# Shaping a minibinder against a TfoX N-terminal domain-containing protein

A loop phenylalanine is the landmark of this site on a TfoX N-terminal domain-containing protein from Actinomycetota. Around it lie several methionines, a few charged side chains and a second loop rich in proline. The binder is a helical miniprotein of 92 residues.

Target sequence: MMPKVSEEAIAEYDAVAAGLESAGVVRGSMFGMPCLKTGKKVLAGMFGDAMTFKLPPEPREKALALPGVEAFDPGMGRPMKEWVVIPLTQSAVWPDYAAEALEYVAG

Starting binder: LPDYSGLPPEEAIEEVIRLAKVLAREDPDGAEIVNHFIDWAEEVLEEGRRRGARGLRRARRRVYRAVRNFLVKSYANYDSEVVEHLRALAAQ

Structure prediction before any mutation:
């Protein structure tokens, strides 16, 4: 069951997107949901009320230590190693992890 | 929607893979994740072929579960004929 996206989640995503506009990050669509891109590369995107981020090992490990953060695992026994899901309850950290993801993907 | 009832297991998995490839082209920003599913499904199909009819039935069951639990859920808000076909196929 996929939950509907709340107005709060969209507002927090919008704030992250706005904060990265000067760095050349543009909005896109992944899974029919808003995402963030640098060039053709997706660095983050909305997933339900959460956001996903593509992260290098150290920031990824730190994110996974936070309550409610999980590796993005499609349930096939083959997790997406570089992607984490950070829930809305942790949205205060979204801007920091978006910046980490941008550096990683652009780098 | 095509009638997917009665598809042999091998053909059903092949159709899932074909539809997933179309989806990756429709949604290029999600393609990395969809291609991860495709690679896995192709490996599951190959293993099923090596193990014969029983293996292929098991492979289909695994692939259908992943379609329901990952692809259809991920694309719940995506308006596409391909996702409708995947949902119908995996409902068998």
């Amino acid at each position: 069951m996929m939950p509907k996206v709340s107005e709060e989640a969209i507002a927090e995503y919008d704030a992250v997107a706005a904060g990265l506009e000067s760095a050349g990050v543009v909005r896109g669509s992944m899974f029919g949901m808003p995402c963030l891109k640098t060039g053709k590369k997706v660095l983050a995107g909305m997933f339900g009320d959460a956001m996903t981020f593509k992260l290098p090992p150290e920031p990824r490990e730190k994110a996974l230590a936070l309550p409610g953060v999980e590796a993005f695992d499609p349930g096939m026994g083959r997790p997406m190693k570089e992607w984490v899901v950070i829930p809305l309850t942790q949205s205060a950290v979204w801007p920091d992890y978006a910046a980490e993801a941008l550096e990683y993907v652009a780098g | 929607l095509p009638d997917y009832s009665g598809l042999p297991p091998e053909e059903a998995i092949e159709e899932v893979i074909r539809l997933a490839k179309v989806l990756a082209r429709e949604d290029p920003d999600g393609a990395e994740i969809v291609n991860h599913f495709i690679d896995w499904a192709e490996e599951v199909l190959e293993e099923g072929r090596r193990r014969g009819a029983r293996g292929l039935r098991r492979a289909r069951r695994r692939v259908y579960r992943a379609v329901r639990n990952f692809l259809v859920k991920s694309y719940a808000n995506y308006d596409s004929e391909v996702v409708e076909h995947l949902r119908a196929l995996a409902a068998q």

That phenylalanine is target F31, and the second loop runs through target P74, M76, R78 and M80. The starting binder meets the site mainly with helix 2, helped by helix 3 and nearby loops. Every structure and binding verdict here comes from computation, not experiment. Each mutant is compared with the parent sequence, meaning the best design so far.

## 1. E43R

Does E43R give the target a stronger partner than the parent sequence?

Prediction: No, an equivalent one. Binder E43, on helix 2, forms a salt bridge with target R78, whereas arginine here makes no lasting contact. The bridge therefore seems to contribute little, as is common for ion pairs exposed to water. The parent sequence stays.

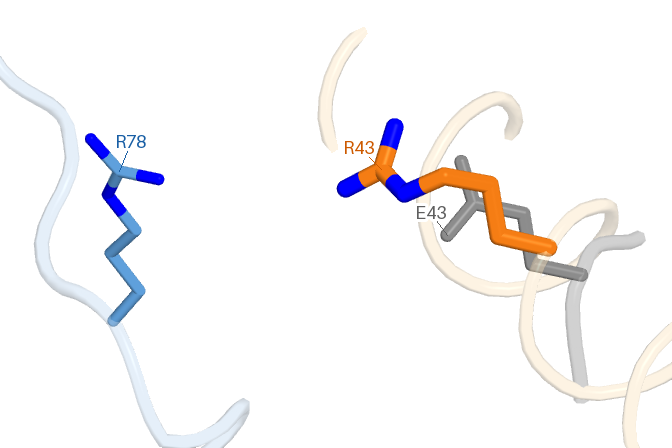
E43R beside target R78, with the old side chain in gray, the new one in orange and the target in blue. Throughout, dashed lines are the polar contacts of just the one model drawn; some don't hold up in repeat predictions, and the text doesn't count them.

## 2. D29T and E32N

Is the mutant with D29T and E32N worth pursuing for binding?

Prediction: No, it is expected to bind far worse. On helix 2, binder D29 rests against target M30, K37 and V42 and forms a salt bridge with that lysine. Binder E32 pairs with target K54, although it also lies near the negatively charged target E82.

With both acids neutralized, the binder cannot be placed reliably on the target. Lost attraction to the lysines is one possible cause, but this pair alone cannot apportion the blame. Neither replacement is kept.

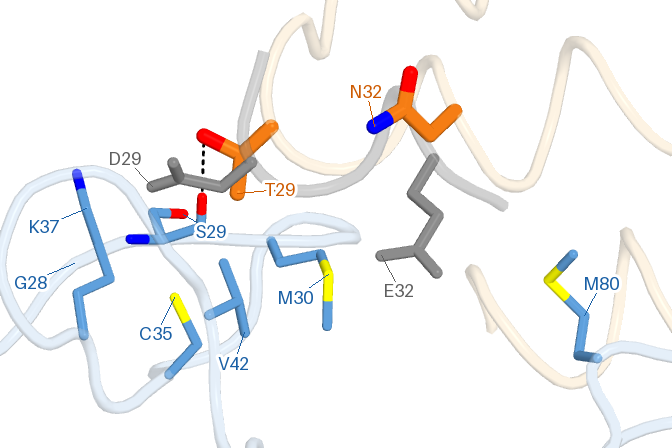
D29T and E32N, with target residues including M30, K37, V42 and M80.

## 3. D29T

Would D29T alone make a stronger or a weaker candidate for binding the target?

Prediction: Weaker, it seems. Threonine still touches target M30 and V42 and adds contact with target S29, including a backbone hydrogen bond. However, it gives up target K37, and binder A76 loses target M2. The short, branched side chain appears to be a poor trade and is dropped. Since the previous mutant fares worse still, E32N probably does harm of its own there.

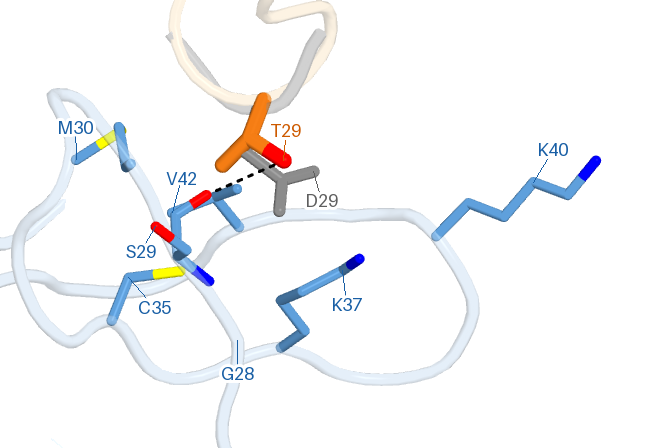
D29T, with target residues including S29, M30, K37 and V42.

## 4. E32P and D39L

Do E32P and D39L give the target a stronger partner than the parent sequence?

Prediction: No, a far weaker one. In the parent sequence, binder E32 pairs with target K54, while binder D39, further along helix 2, only grazes target R78. The mutant has no dependable bound arrangement. Proline removes the charge and tends to disrupt helices, making it the likelier culprit, though the two effects are not separated. Both replacements are set aside.

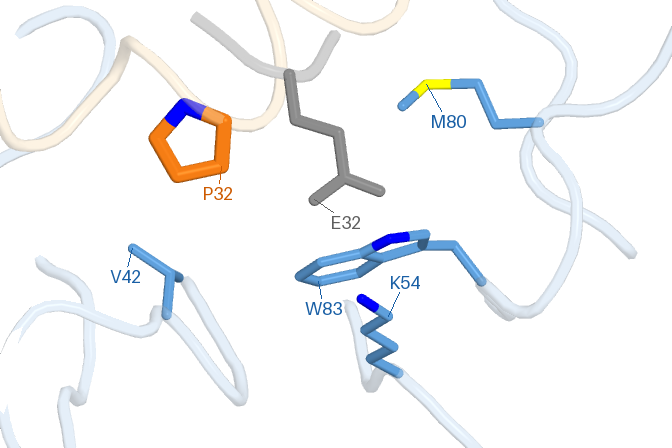
E32P, with target V42, K54, M80 and W83.

## 5. E32Y and H36Y

Is the mutant with E32Y and H36Y worth pursuing for binding?

Prediction: No, its modelled binding is far worse. Binder H36, on helix 2, nestles among target P74, M76, R78 and M80 and hydrogen bonds to the R78 backbone. With tyrosines here and at binder position 32, no convincing complex emerges. Two large rings a helical turn apart may crowd the target loop, and the charge facing target K54 is also gone. The parent sequence stands.

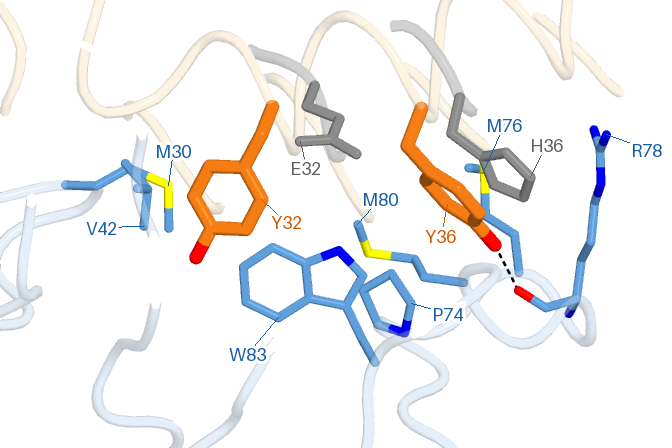
H36Y and E32Y, with target residues including P74, M76, R78, M80 and W83.

## 6. D29R

Would D29R make a stronger or a weaker candidate for binding?

Prediction: Much weaker, it seems. The binder aspartate that pairs with target K37 becomes a long, positive side chain, and the binder's placement becomes uncertain. Repulsion from the lysine, perhaps with crowding near target M30 and V42, is a reasonable inference. The replacement is discarded.

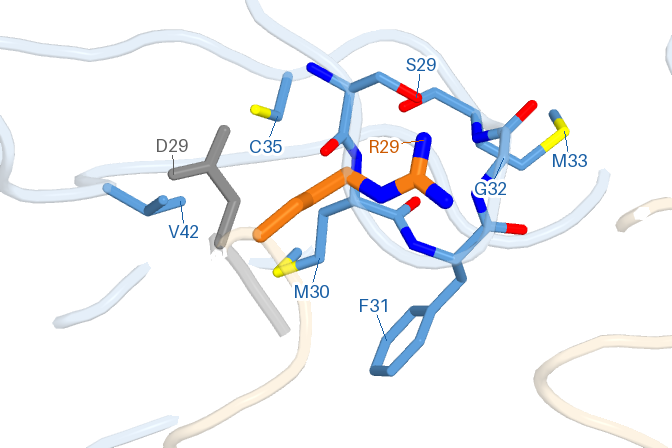
The D29R mutant laid onto the earlier design's pose, with target residues including S29, M30, F31 and V42.

## 7. I33V

Does I33V give the target a stronger partner than the parent sequence?

Prediction: Yes, a stronger partner. Binder I33, on helix 2, sits in a hydrophobic patch formed by target M30, F31, F72 and M80. Valine, one carbon smaller, exchanges target M30 for P74 and retains the others. Elsewhere, binder K73 gains a hydrogen bond to the backbone of target D73. The smaller side chain may let the binder settle more snugly against that loop. I33V joins the parent sequence.

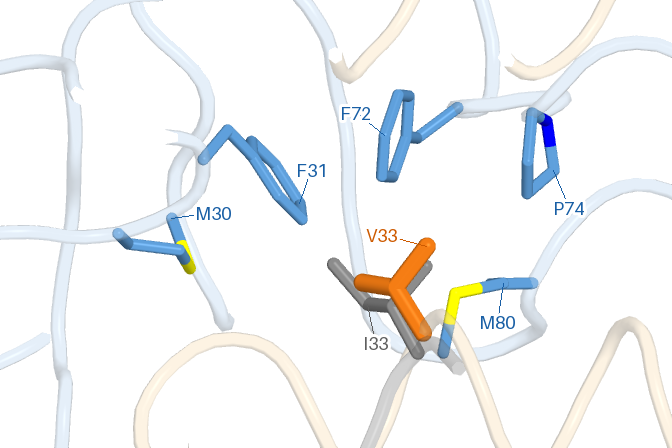
I33V, with target M30, F31, F72, P74 and M80.

## 8. V72L

Is the V72L mutant worth pursuing for binding?

Prediction: No, it is expected to bind worse. Binder V72, on helix 3, just brushes target M1, and leucine finds no consistent partner. The larger changes lie elsewhere: binder V33 and H36 both lose target P74, and binder N69 loses a hydrogen bond to the backbone of target G75. A peripheral replacement can apparently shift how the helices sit. It is not kept.

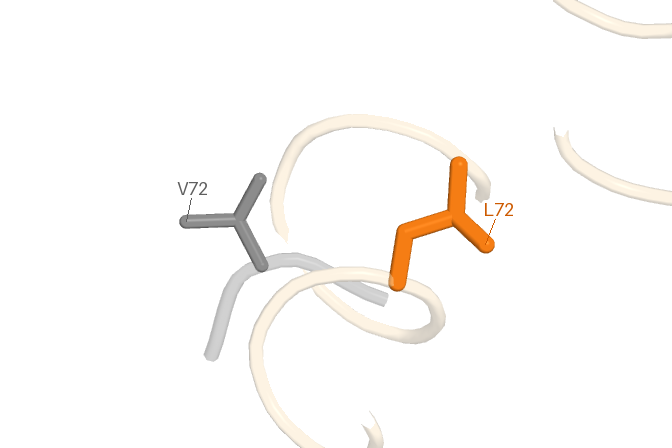
V72L, with the old binder laid onto the new pose and no target residue close enough to draw.

## 9. V33Y and H36L

Would V33Y with H36L make a stronger or a weaker candidate for binding?

Prediction: Far weaker, it seems. Binder V33 fits against target F31, F72, P74 and M80, while binder H36 holds the loop around target R78. The mutant yields no trustworthy binding geometry. Tyrosine may be too large for the space valine fills, and a leucine side chain cannot supply histidine's hydrogen bond. Either could be responsible, and neither is retained.

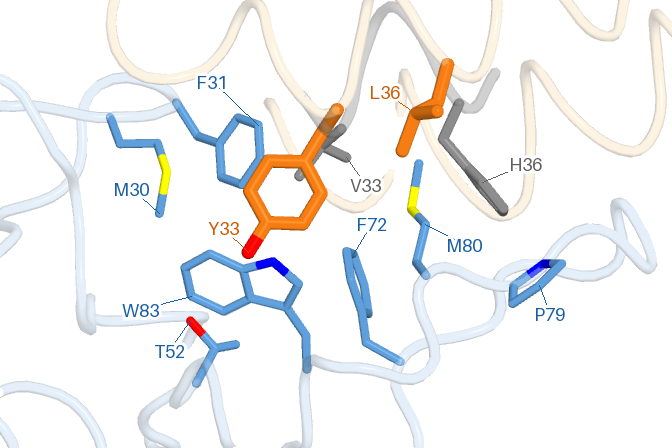
V33Y and H36L, with target residues including M30, F31, F72 and M80.

## 10. E32N and K73I

Do E32N and K73I give the target a stronger partner than the parent sequence?

Prediction: No, a much weaker one. In the current parent sequence, binder E32 pairs with target K54, lies against target M80 and W83, and hydrogen bonds to that tryptophan. The shorter, neutral asparagine only skims target M80. On helix 3, binder K73 touches target F47 and bonds to the target D73 backbone, whereas isoleucine meets target M1 and M2 instead.

Binder V33 also loses target P74, and binder N69 loses target G75. Both replacements remove polar links, so both may contribute. The parent sequence is unchanged.

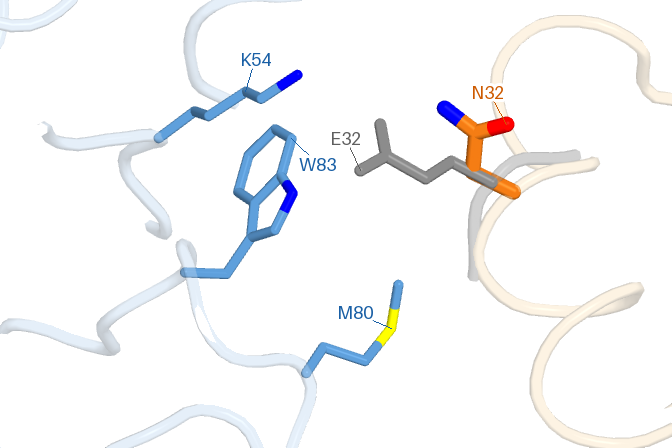
E32N, with target K54, M80 and W83.

## 11. V72N and S74L

Is the mutant with V72N and S74L worth pursuing for binding?

Prediction: Yes, it is computed to bind better. Binder S74, on helix 3, touches only target F31, while leucine reaches target F31, F47, F72 and P74. Binder N72 gives up valine's faint contact with target M1 and makes no stable new one. Leucine's fit against the nonpolar rings is the likelier source of the gain, though no mutant tests it alone. Both replacements enter the parent sequence.

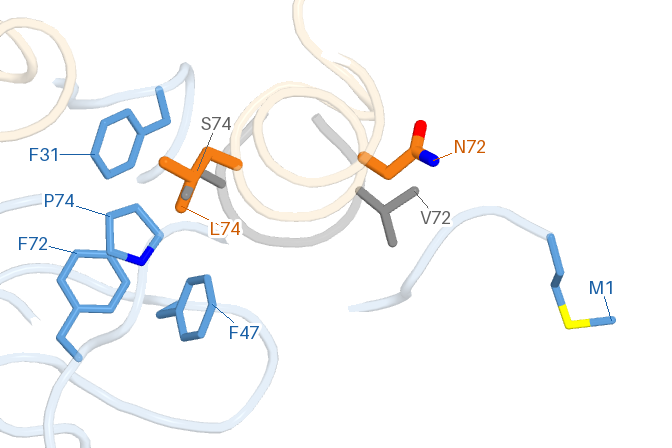
S74L and V72N, with target M1, F31, F47, F72 and P74.

## 12. H36I and N77F

Would H36I with N77F make a stronger or a weaker candidate for binding?

Prediction: Much weaker, it seems. Binder I36 keeps target M80 but loses target P74 and R78, including the backbone hydrogen bond. Binder loop residue N77 lightly touches target M2 and P3, whereas phenylalanine rests on target G32.

Binder L23, D27 and V34 now press against target F31, while binder V33 loses it. Binder D29 and E32 also part from target M30 and M80, respectively. This suggests that the interface slides into a poorer fit, for which neither replacement can be singled out. Both are dropped.

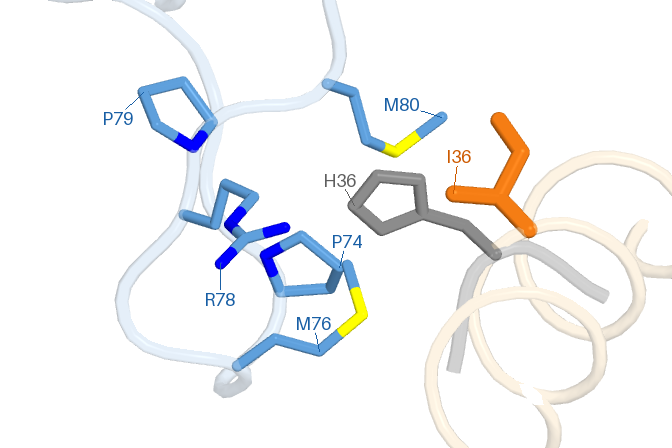
H36I, with target P74, M76, R78, P79 and M80.

## 13. F70D and L74I

Do F70D and L74I give the target a stronger partner than the parent sequence?

Prediction: No, a weaker one. Binder F70, on helix 3, covers target P74. Aspartate instead touches target G75 and hydrogen bonds to the target M76 backbone. Binder I74 retains target F31 and P74 but misses F47 and F72. Binder N69 also loses target G75, and binder K73 loses target F47. The new hydrogen bond apparently cannot offset these combined losses, and the parent sequence stays.

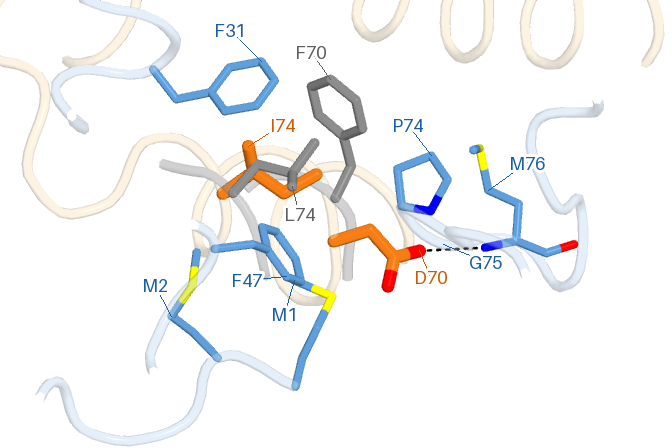
L74I and F70D, with target residues including F31, F47, P74, G75 and M76.

## 14. K21R

Is the K21R mutant worth pursuing for binding?

Prediction: Not for binding, which is modelled as about the same. Binder position 21 lies on helix 1, where neither lysine nor arginine engages the target consistently. Preserving the charge away from the interface would be expected to matter little. Lysine remains.

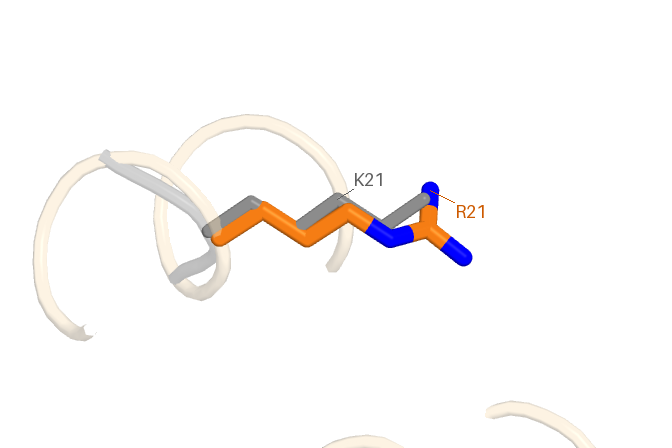
K21R, with no target residue close enough to draw.

## 15. N69M

Would N69M make a stronger or a weaker candidate for binding?

Prediction: Neither; it seems equivalent. Binder N69, on helix 3, lies against target G75 and hydrogen bonds to its backbone. Methionine only brushes target P74 and G75. That bond thus appears dispensable, so its loss alone probably does not explain mutants 8, 10 and 13. The parent sequence keeps asparagine.

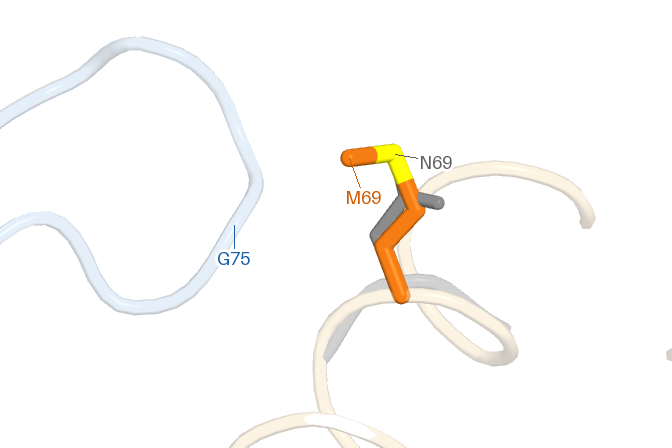
N69M beside target G75.

## 16. D29L

Does D29L give the target a stronger partner than the parent sequence?

Prediction: No, an equivalent one. Leucine stays against target K37 and V42 but loses the salt bridge and target M30, while binder E32 no longer packs against target W83. A negative charge is evidently not essential here. Leucine may compensate through nonpolar contact with the valine and the lysine's carbon chain, which the smaller threonine offers less well, while avoiding arginine's positive charge. Aspartate is retained.

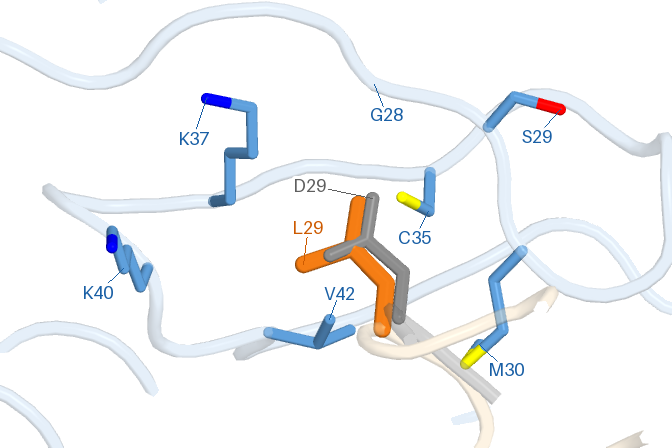
D29L, with target residues including M30, K37 and V42.

## What this target wants from a binder

The best design carries I33V, V72N and S74L. It is predicted to bind far better than the starting binder, with a confidently modelled interface.

Final binder: LPDYSGLPPEEAIEEVIRLAKVLAREDPDGAEVVNHFIDWAEEVLEEGRRRGARGLRRARRRVYRAVRNFLNKLYANYDSEVVEHLRALAAQ

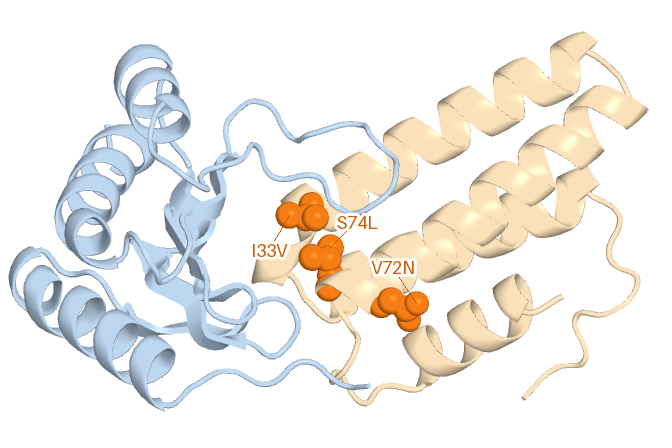
The whole final complex, with the target in pale blue, the binder in pale orange and the side chains that differ from the start as orange spheres.

The predictions favor closely fitted nonpolar side chains over target F31, F47, F72, P74 and M80. At binder position 33, valine does better than isoleucine. At binder positions 70 and 74, phenylalanine and leucine are favored, although that evidence comes from paired replacements. Binder D27, Y75 and Y78 also meet target F31, and binder F37 and W40 cover target M76, but these positions are untested.

Beside this core, the predictions favor keeping binder E32 for target K54 and W83, binder H36 for the target R78 backbone, and binder K73 for the target D73 backbone. Every mutant altering one of them fares far worse, though each has two replacements. Binder position 29 accepts aspartate or leucine, while binder positions 21, 43 and 69 tolerate the replacements tried.

On the binder, the predictions argue against arginine or threonine at position 29 and leucine at position 72. More tentatively, they discourage proline within helix 2 and bulky tyrosines at positions 32, 33 and 36.